Reading a nanobody interface, one step at a time

The starting design is a 115-residue nanobody that sets its three binding loops, CDR1, CDR2 and CDR3, against the ribonuclease P protein component of a Planctomycetota bacterium. Every structure and outcome here is computed, and none has been measured.

Target sequence: MHEYVADNKLRKEEKLLTRAQFDVVFKGGRSAGNKRLVVHCIENQLGHPRLGLVVSTRFGNAVERNRFKRRIREVFRTHKSDIGSHDVVVLPSKRPESRTSTFDELGESLMKLIQKLASSDVQPT

Starting nanobody: QVQLVESGGGLVQAGGSLRLSCAASGFTVSNHLVYWYRQAPGKEREWVAAIYYFGGGTEYADSVKGRFTISRDNAKNTVYLQMNSLKPEDTAVYYCYVYLGSDYWGQGTQVTVSA

Backbone model:
């Protein structure tokens, strides 16, 4: 029995919880997208990443919205070190691929977009 | 305050060209996805073009591909839509749009293409 499953996949401090926290990301950050996802990203000072999710009712019913959220949370939880000290808000794109993509396709899209947004800072100290 | 202001619309003969501008304030256009939409009388608003990321990709609706070009000028914080080979069916109010926690639309600029 090498598999351990916890019900809580994200710690509370790794979530964006307030409208003000989301607004900092949206207004002060950067965004990029592809056919599957839209990602907004800003550097934080916490030493760990935080995740916010915005999935409108236009995306699908509650089952479809919750499935999307669970898949994004799983990718986030397993890639925290690659994300680093960033606040990230993820939305499905308006394209059908946001609903029809595999878990691996969504994960690849998410990490590619985050990597692009995080690396747009040109400067080391 | 996030604000989008479109300009450059007008009346033009079929086959002509126009360049629309979307001047943005309250955010940096090079950092965000920015879209053009249009709405013809009696129809629903439809997507026209998108510019996805700084120095990055663009995408167009099939009806305008090859005729329209979206671009941006980061120094002026402005997104453009160059419209060539205009047709009467391109007649619409053109809006720029960004999502920044809320939907932000400009007031629109009218484009009228006469036969």
């Amino acid at each position: 029995m090498h598999e351990y499953v916890a019900d809580n996949k994200l710690r509370k401090e790794e979530k964006l919880l307030t409208r003000a926290q989301f607004d900092v990301v949206f207004k002060g950050g950067r965004s990029a997208g592809n056919k599957r996802l839209v990602v907004h990203c800003i550097e934080n000072q916490l030493g760990h990443p935080r995740l916010g999710l915005v999935v409108s009712t236009r995306f699908g019913n509650a089952v479809e919205r919750n499935r999307f959220k669970r898949r994004i949370r799983e990718v986030f939880r397993t890639h925290k070190s690659d994300i680093g000290s960033h606040d990230v808000v993820v939305l499905p794109s308006k394209r059908p691929e946001s609903r029809t993509s595999t878990f691996d396709e969504l994960g690849e899209s998410l990490m590619k977009l985050i990597q692009k947004l995080a690396s747009s800072d040109v400067q080391p100290t | 305050q996030v604000q989008l202001v479109e300009s450059g619309g007008g009346l033009v003969q079929a086959g002509g060209s126009l360049r629309l501008s979307c001047a943005a304030s309250g955010f940096t256009v090079s950092n965000h996805l920015v879209y053009w939409y249009r709405q013809a009388p009696g129809k629903e608003r439809e997507w026209v073009a998108a510019i996805y990321y700084f120095g990055g990709g663009t995408e167009y609706a099939d009806s305008v591909k090859g005729r329209f070009t979206i671009s941006r000028d980061n120094a002026k914080n402005t997104v453009y839509l160059q419209m060539n080979s205009l047709k009467p069916e391109d007649t619409a109010v053109y809006y720029c749009y960004v999502y920044l926690g809320s939907d932000y639309w400009g007031q629109g600029t009218q484009v009228t293409v006469s036969a």

Residues are numbered sequentially along each chain, without an antibody numbering scheme. CDR1 lies along a target strand: binder Asn31 pairs backbones with target Ser31, binder His32 hydrogen-bonds to target Gly29 and Ser31, and binder Leu33 packs on target Ala32, Gly33 and Val38. In CDR2, Tyr53 rests on target Ala32 and Glu59 forms a salt bridge with target Arg95. In CDR3, Tyr99 lies against target Phe26 and Leu91.

Each step mutates the parent sequence, the best design so far, which initially is this one.

Step 1. What does N31Y/H32E/L100I/Y104E do? Binder Asn31 and His32 hold the target's Gly29 to Ser31 stretch, while Leu100 and Tyr104 only graze the target near Lys27.

Result: The variant scores far below the parent and has no reliable placement. Burying a charge at position 32 could be costly, but the mutations cannot be judged separately.

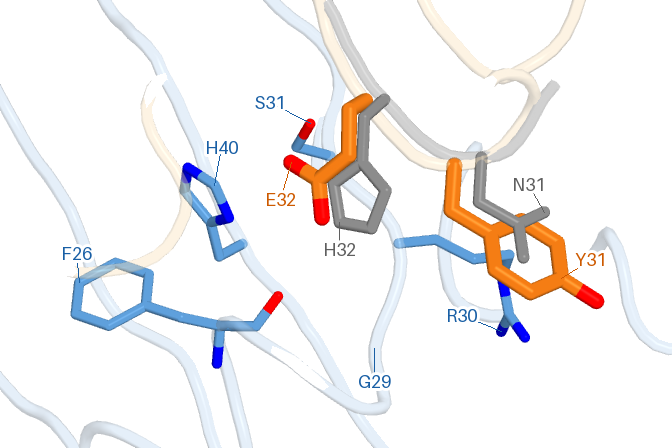
H32E and N31Y are overlaid near target Gly29, Arg30 and Ser31, with old side chains gray, new ones orange and target residues blue. Each close-up shows one of several predicted models, with close polar atoms joined by dashes; a bond that most other predictions lack is treated as absent in the text.

Step 2. How does H32Q fare? The binder's histidine hydrogen-bonds to target Ser31 and the Gly29 backbone, and packs on Arg30.

Result: It is predicted to be beneficial and joins the parent sequence. Gln32 keeps the hydrogen bonds without the Arg30 packing, while binder Tyr53 reaches target Ser120 and binder Tyr97 meets target Lys94. A flexible, neutral amide may satisfy these polar partners more easily than a ring.

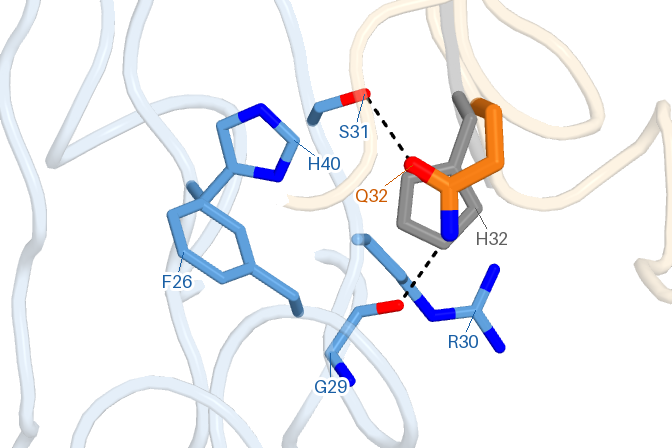
H32Q is shown with target Gly29, Arg30 and Ser31.

Step 3. What follows from N31F/L33T/Y97D/Y99T? Binder Asn31 and Leu33 grip the target strand around Ser31, Tyr97 touches target Lys94, and Tyr99 covers target Phe26 and Leu91.

Result: This set comes out far behind, with no dependable binding mode. Shrinking several packing side chains at once probably removes too much nonpolar surface.

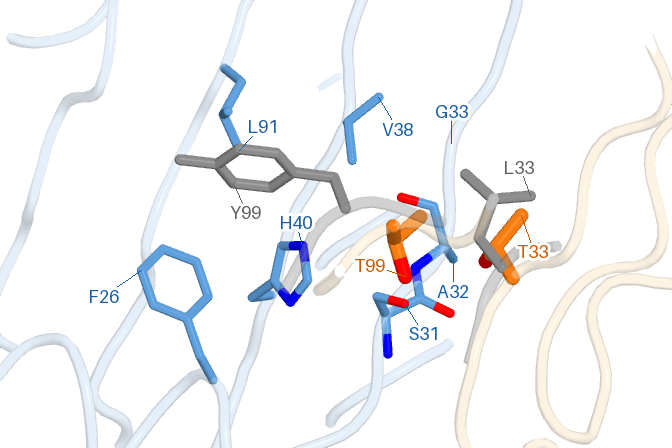
Y99T and L33T are overlaid near target Phe26, Val38 and Leu91.

Step 4. What about S30N/N31I/Y52K/Y97V? Binder Ser30 has no lasting contact, Asn31 engages target Arg30 and Ser31, Tyr52 packs and hydrogen-bonds at target Gly33, and Tyr97 leans on target Lys94.

Result: The prediction is strongly deleterious and leaves the complex uncertain. An added lysine may suit this basic target poorly, though its effect is not isolated.

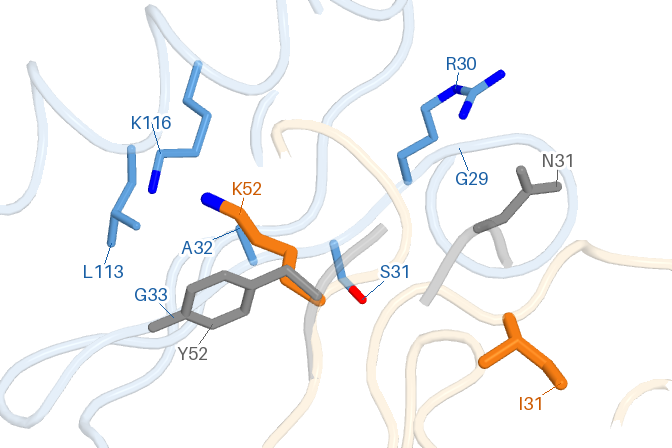
Y52K and N31I are overlaid near target Arg30, Ser31 and Gly33.

Step 5. What happens with Y53T? This CDR2 tyrosine spans the target's strand residue Ala32 and helix residues Leu117 and Ser120.

Result: The variant scores far above the parent and replaces it. Thr53 hydrogen-bonds to the target's Ser31 backbone, and binder Leu33, Tyr52 and Phe54 gain packing on target Gly33, Asn34 and Arg30, respectively. The smaller residue likely lets the loops settle closer to the strand.

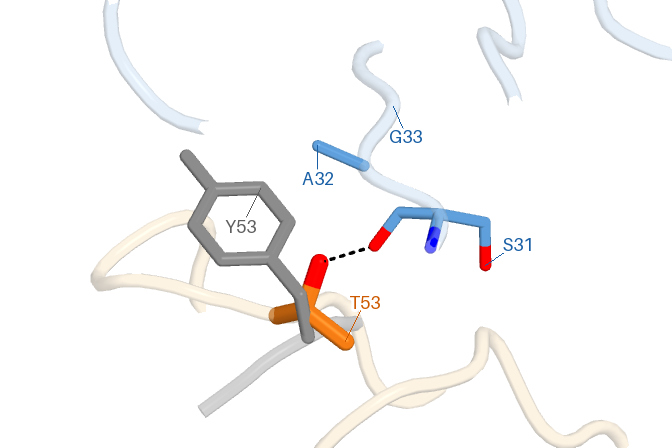
Y53T is overlaid near target Ser31, Ala32 and Gly33.

Step 6. How does the neighboring mutation F54R compare? Binder Phe54 packs on target Arg30, Lys116, Leu117 and Ser120.

Result: It falls far behind in the prediction. Arg54 only brushes target Arg30, and the nanobody shifts, breaking the backbone pairing of binder Asn31 with target Ser31. With these neighbors, the pose seems to depend on the ring's packing.

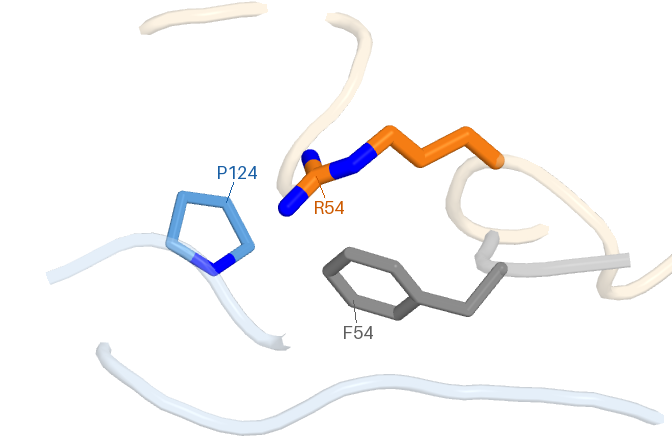
F54R is overlaid near target Pro124.

Step 7. And F54W? The same phenylalanine, between target Arg30 and the helix, becomes a larger aromatic.

Result: Tryptophan is predicted to be strongly deleterious. It retains most of the packing and extends to target Val122 and Gln123, but binder Leu33 loses target Gly33. The bulk may lever CDR1 off the strand.

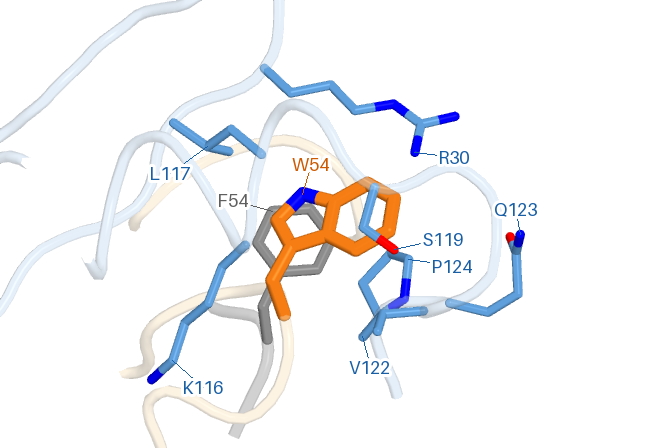
F54W is shown with target Arg30, Lys116, Leu117, Val122 and Gln123.

Step 8. What is the effect of Y99S? The CDR3 tyrosine sits on target Phe26 and Leu91.

Result: The variant ranks far below the parent, and no trustworthy pose emerges. Serine is presumably too small and polar to cover this hydrophobic patch.

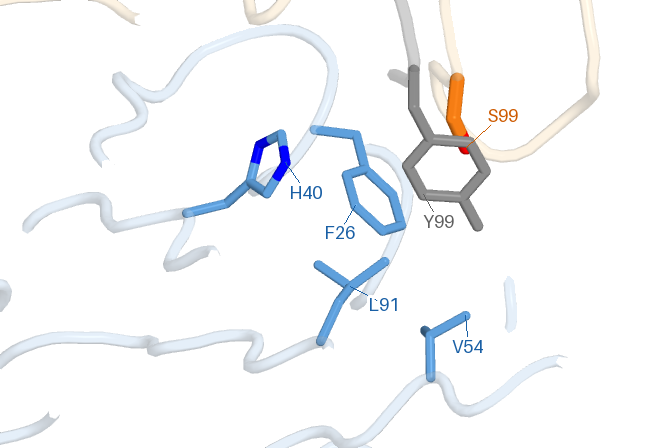
Y99S is shown with target Phe26, His40 and Leu91.

Step 9. Where does Q32Y land? Binder Gln32 hydrogen-bonds to target Ser31 and the Gly29 backbone.

Result: It comes out behind. Tyr32 bonds to the backbones of target Phe26 and Gly29 and packs on Gly29 and His40, but drops the Ser31 bond. That link may be worth more than the added packing.

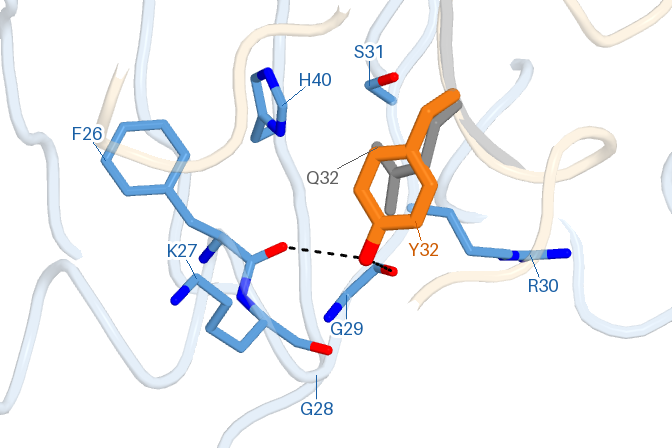
Q32Y is shown with target Phe26, Gly29, Ser31 and His40.

Step 10. What does G55T bring? This CDR2 glycine makes only glancing contact with target Lys116.

Result: The variant scores far below the parent. Thr55 packs on target Lys116, yet binder Leu33 loses its packing on target Ser31, Ala32 and Gly33. A branched side chain here probably disturbs the loop's fit, at the expense of the strand.

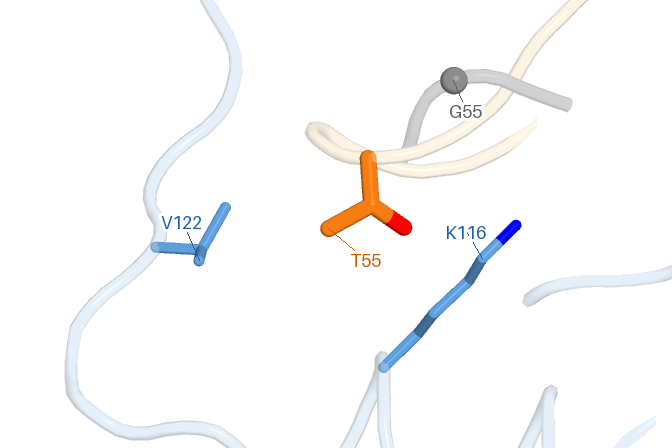
G55T is shown with target Lys116 and Val122.

Step 11. How does Y35H/Y99N/L100Y/G101E fare? Binder Tyr35 skims target Val38, Tyr99 and Leu100 pack on target Phe26, and Gly101 passes near target Arg19 and Phe26.

Result: The set is predicted to be strongly deleterious, with its placement unresolved. Losing the Tyr99 ring is a plausible cause, given step 8.

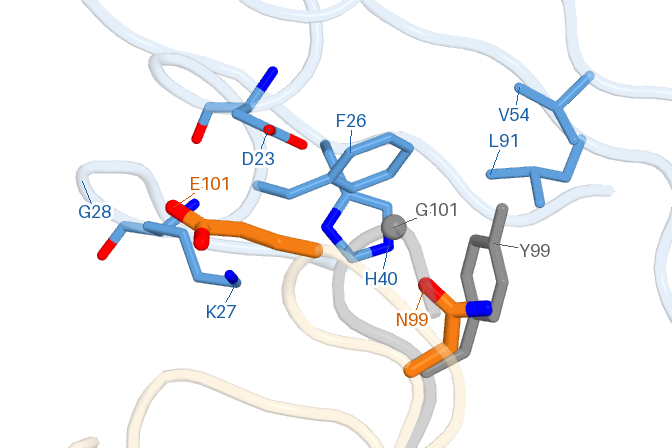
Y99N and G101E are overlaid near target Phe26, Lys27 and Leu91.

Step 12. What comes of Q32Y/L33F/Y52F/Y99F? Binder Gln32, Leu33 and Tyr52 line the target from Gly29 to Asn34, and Tyr99 covers target Phe26 and Leu91.

Result: It comes out far behind and finds no convincing pose. Q32Y already scores lower alone, and another ring at position 33 may crowd the strand. The two lost hydroxyls cannot be judged here.

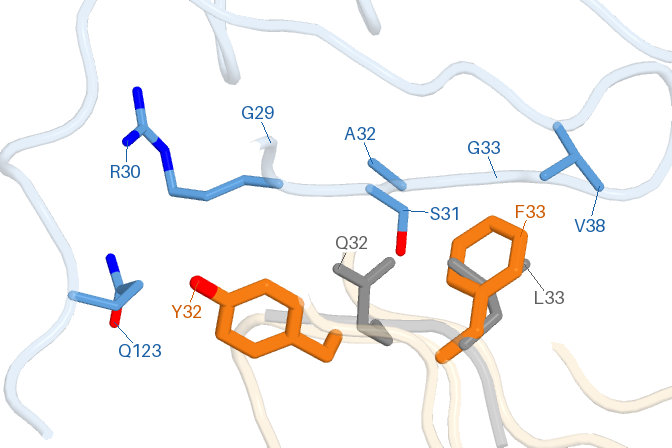
L33F and Q32Y are shown with target Gly29, Ser31, Ala32 and Val38.

Step 13. What about N31D/T53N/G56A/G101S? Binder Asn31 and Thr53 both bond to the target's Ser31 backbone, while Gly56 and Gly101 lightly touch target Lys116 and Phe26, respectively.

Result: This variant also scores far below the parent, without a reliable complex. Altering both strand contacts while stiffening the loops may spoil the fit.

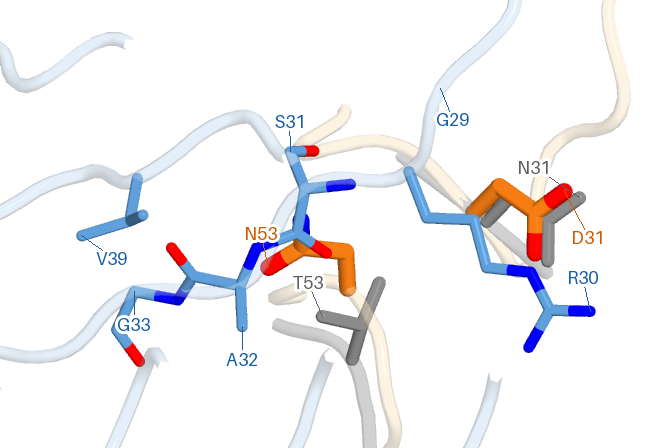
T53N and N31D are overlaid near target Arg30, Ser31 and Ala32.

Step 14. What does L33F do alone? Binder Leu33 hydrogen-bonds through its backbone to target Ser31 and packs on Ser31, Ala32, Gly33 and Val38.

Result: It is predicted to be strongly deleterious, leaving no credible placement. The site seems to fit leucine too snugly to admit a rigid ring.

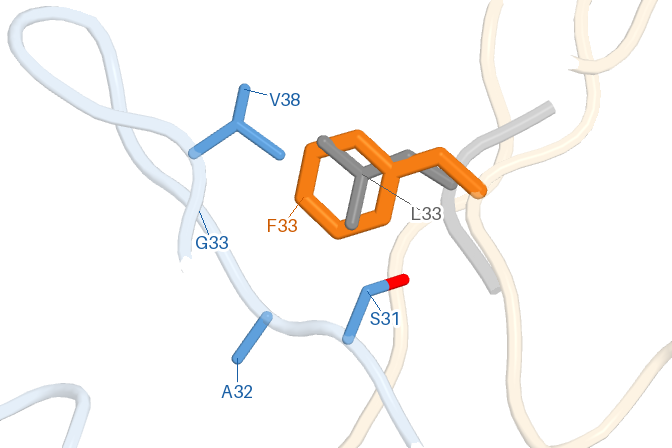
L33F is shown with target Ser31, Ala32, Gly33 and Val38.

Step 15. How does N31Y/Y35T/Y52S/F54R compare? Binder Asn31 engages target Arg30 and Ser31, Tyr35 skims target Val38, Tyr52 packs on target Gly33 and Asn34, and Phe54 bridges target Arg30 and the helix.

Result: The combination comes out ahead and becomes the parent sequence. Binder Tyr31 preserves the asparagine's contacts, and Ser52 packs on target Ala32 and bonds to the Gly33 backbone. Thr35 has no steady partner and Arg54 only grazes the target. Binder Thr53 now pairs backbones with target Ser31 and hydrogen-bonds to Arg30. Closer seating of CDR2 may offset the lost ring, but no single mutation earns the credit, and F54R alone scores far lower.

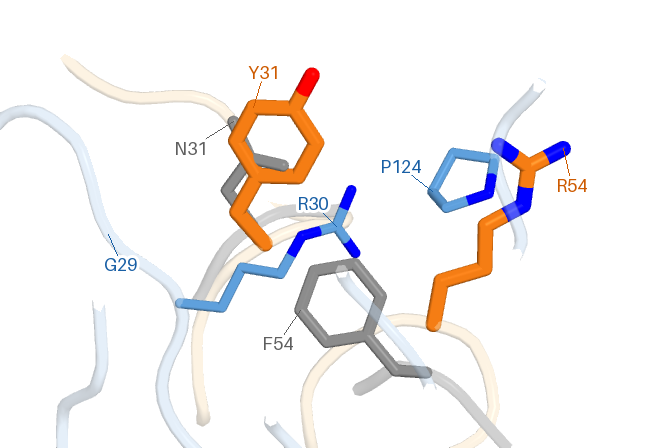
F54R and N31Y are overlaid near target Gly29, Arg30 and Pro124.

Step 16. What happens with L100E? Binder Leu100 lightly touches target Phe26 and His40.

Result: The variant falls far behind. Glu100 still grazes target Phe26, but the pose moves, losing the salt bridge from binder Glu59 to target Arg95 and the backbone bond from binder Tyr99 to target His40. A charge beside the hydrophobic patch is probably unwelcome.

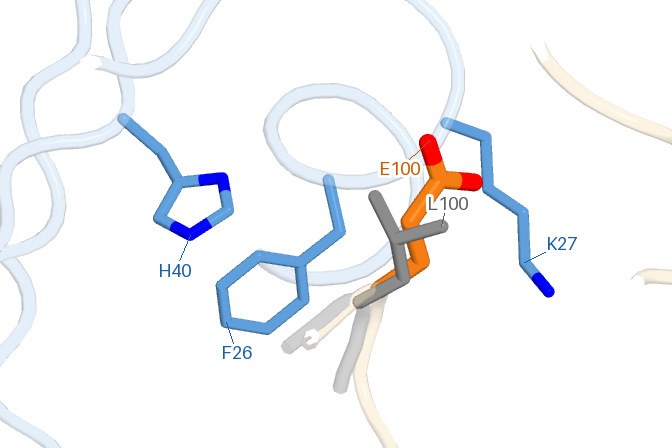
L100E is shown with target Phe26, Lys27 and His40.

The best design overall comes from step 15 and carries N31Y/H32Q/Y35T/Y52S/Y53T/F54R. It scores far above the start, with a confidently predicted interface.

Final sequence: QVQLVESGGGLVQAGGSLRLSCAASGFTVSYQLVTWYRQAPGKEREWVAAISTRGGGTEYADSVKGRFTISRDNAKNTVYLQMNSLKPEDTAVYYCYVYLGSDYWGQGTQVTVSA

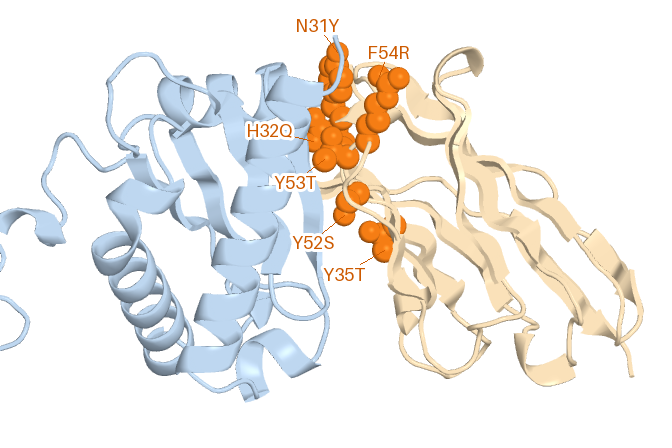
The final complex shows the target in pale blue, the binder in pale orange and side chains that differ from the start as orange spheres.

The predictions favor a binder seated closely on the target strand from Arg30 to Gly33. Binder positions 31, 33 and 53 all pair backbones with target Ser31. The preferred side chains are a neutral amide at 32, leucine at 33 and a small threonine at 53, with glycine kept at 55. Position 31 accepts asparagine or, in the final combination, tyrosine, alongside serine at 52. Position 54 favors phenylalanine among the single mutations, and accepts arginine only with accompanying changes.

At target Phe26 and Leu91, the predictions favor an aromatic at binder position 99 with nonpolar Leu100 beside it. At the rim, binder Glu59 and Asp103 form salt bridges with target Arg95 and Lys94, although neither is tested by mutation. The changes to avoid are added bulk at binder positions 32, 33, 54 and 55, a small polar residue at 99 and an acid at 100.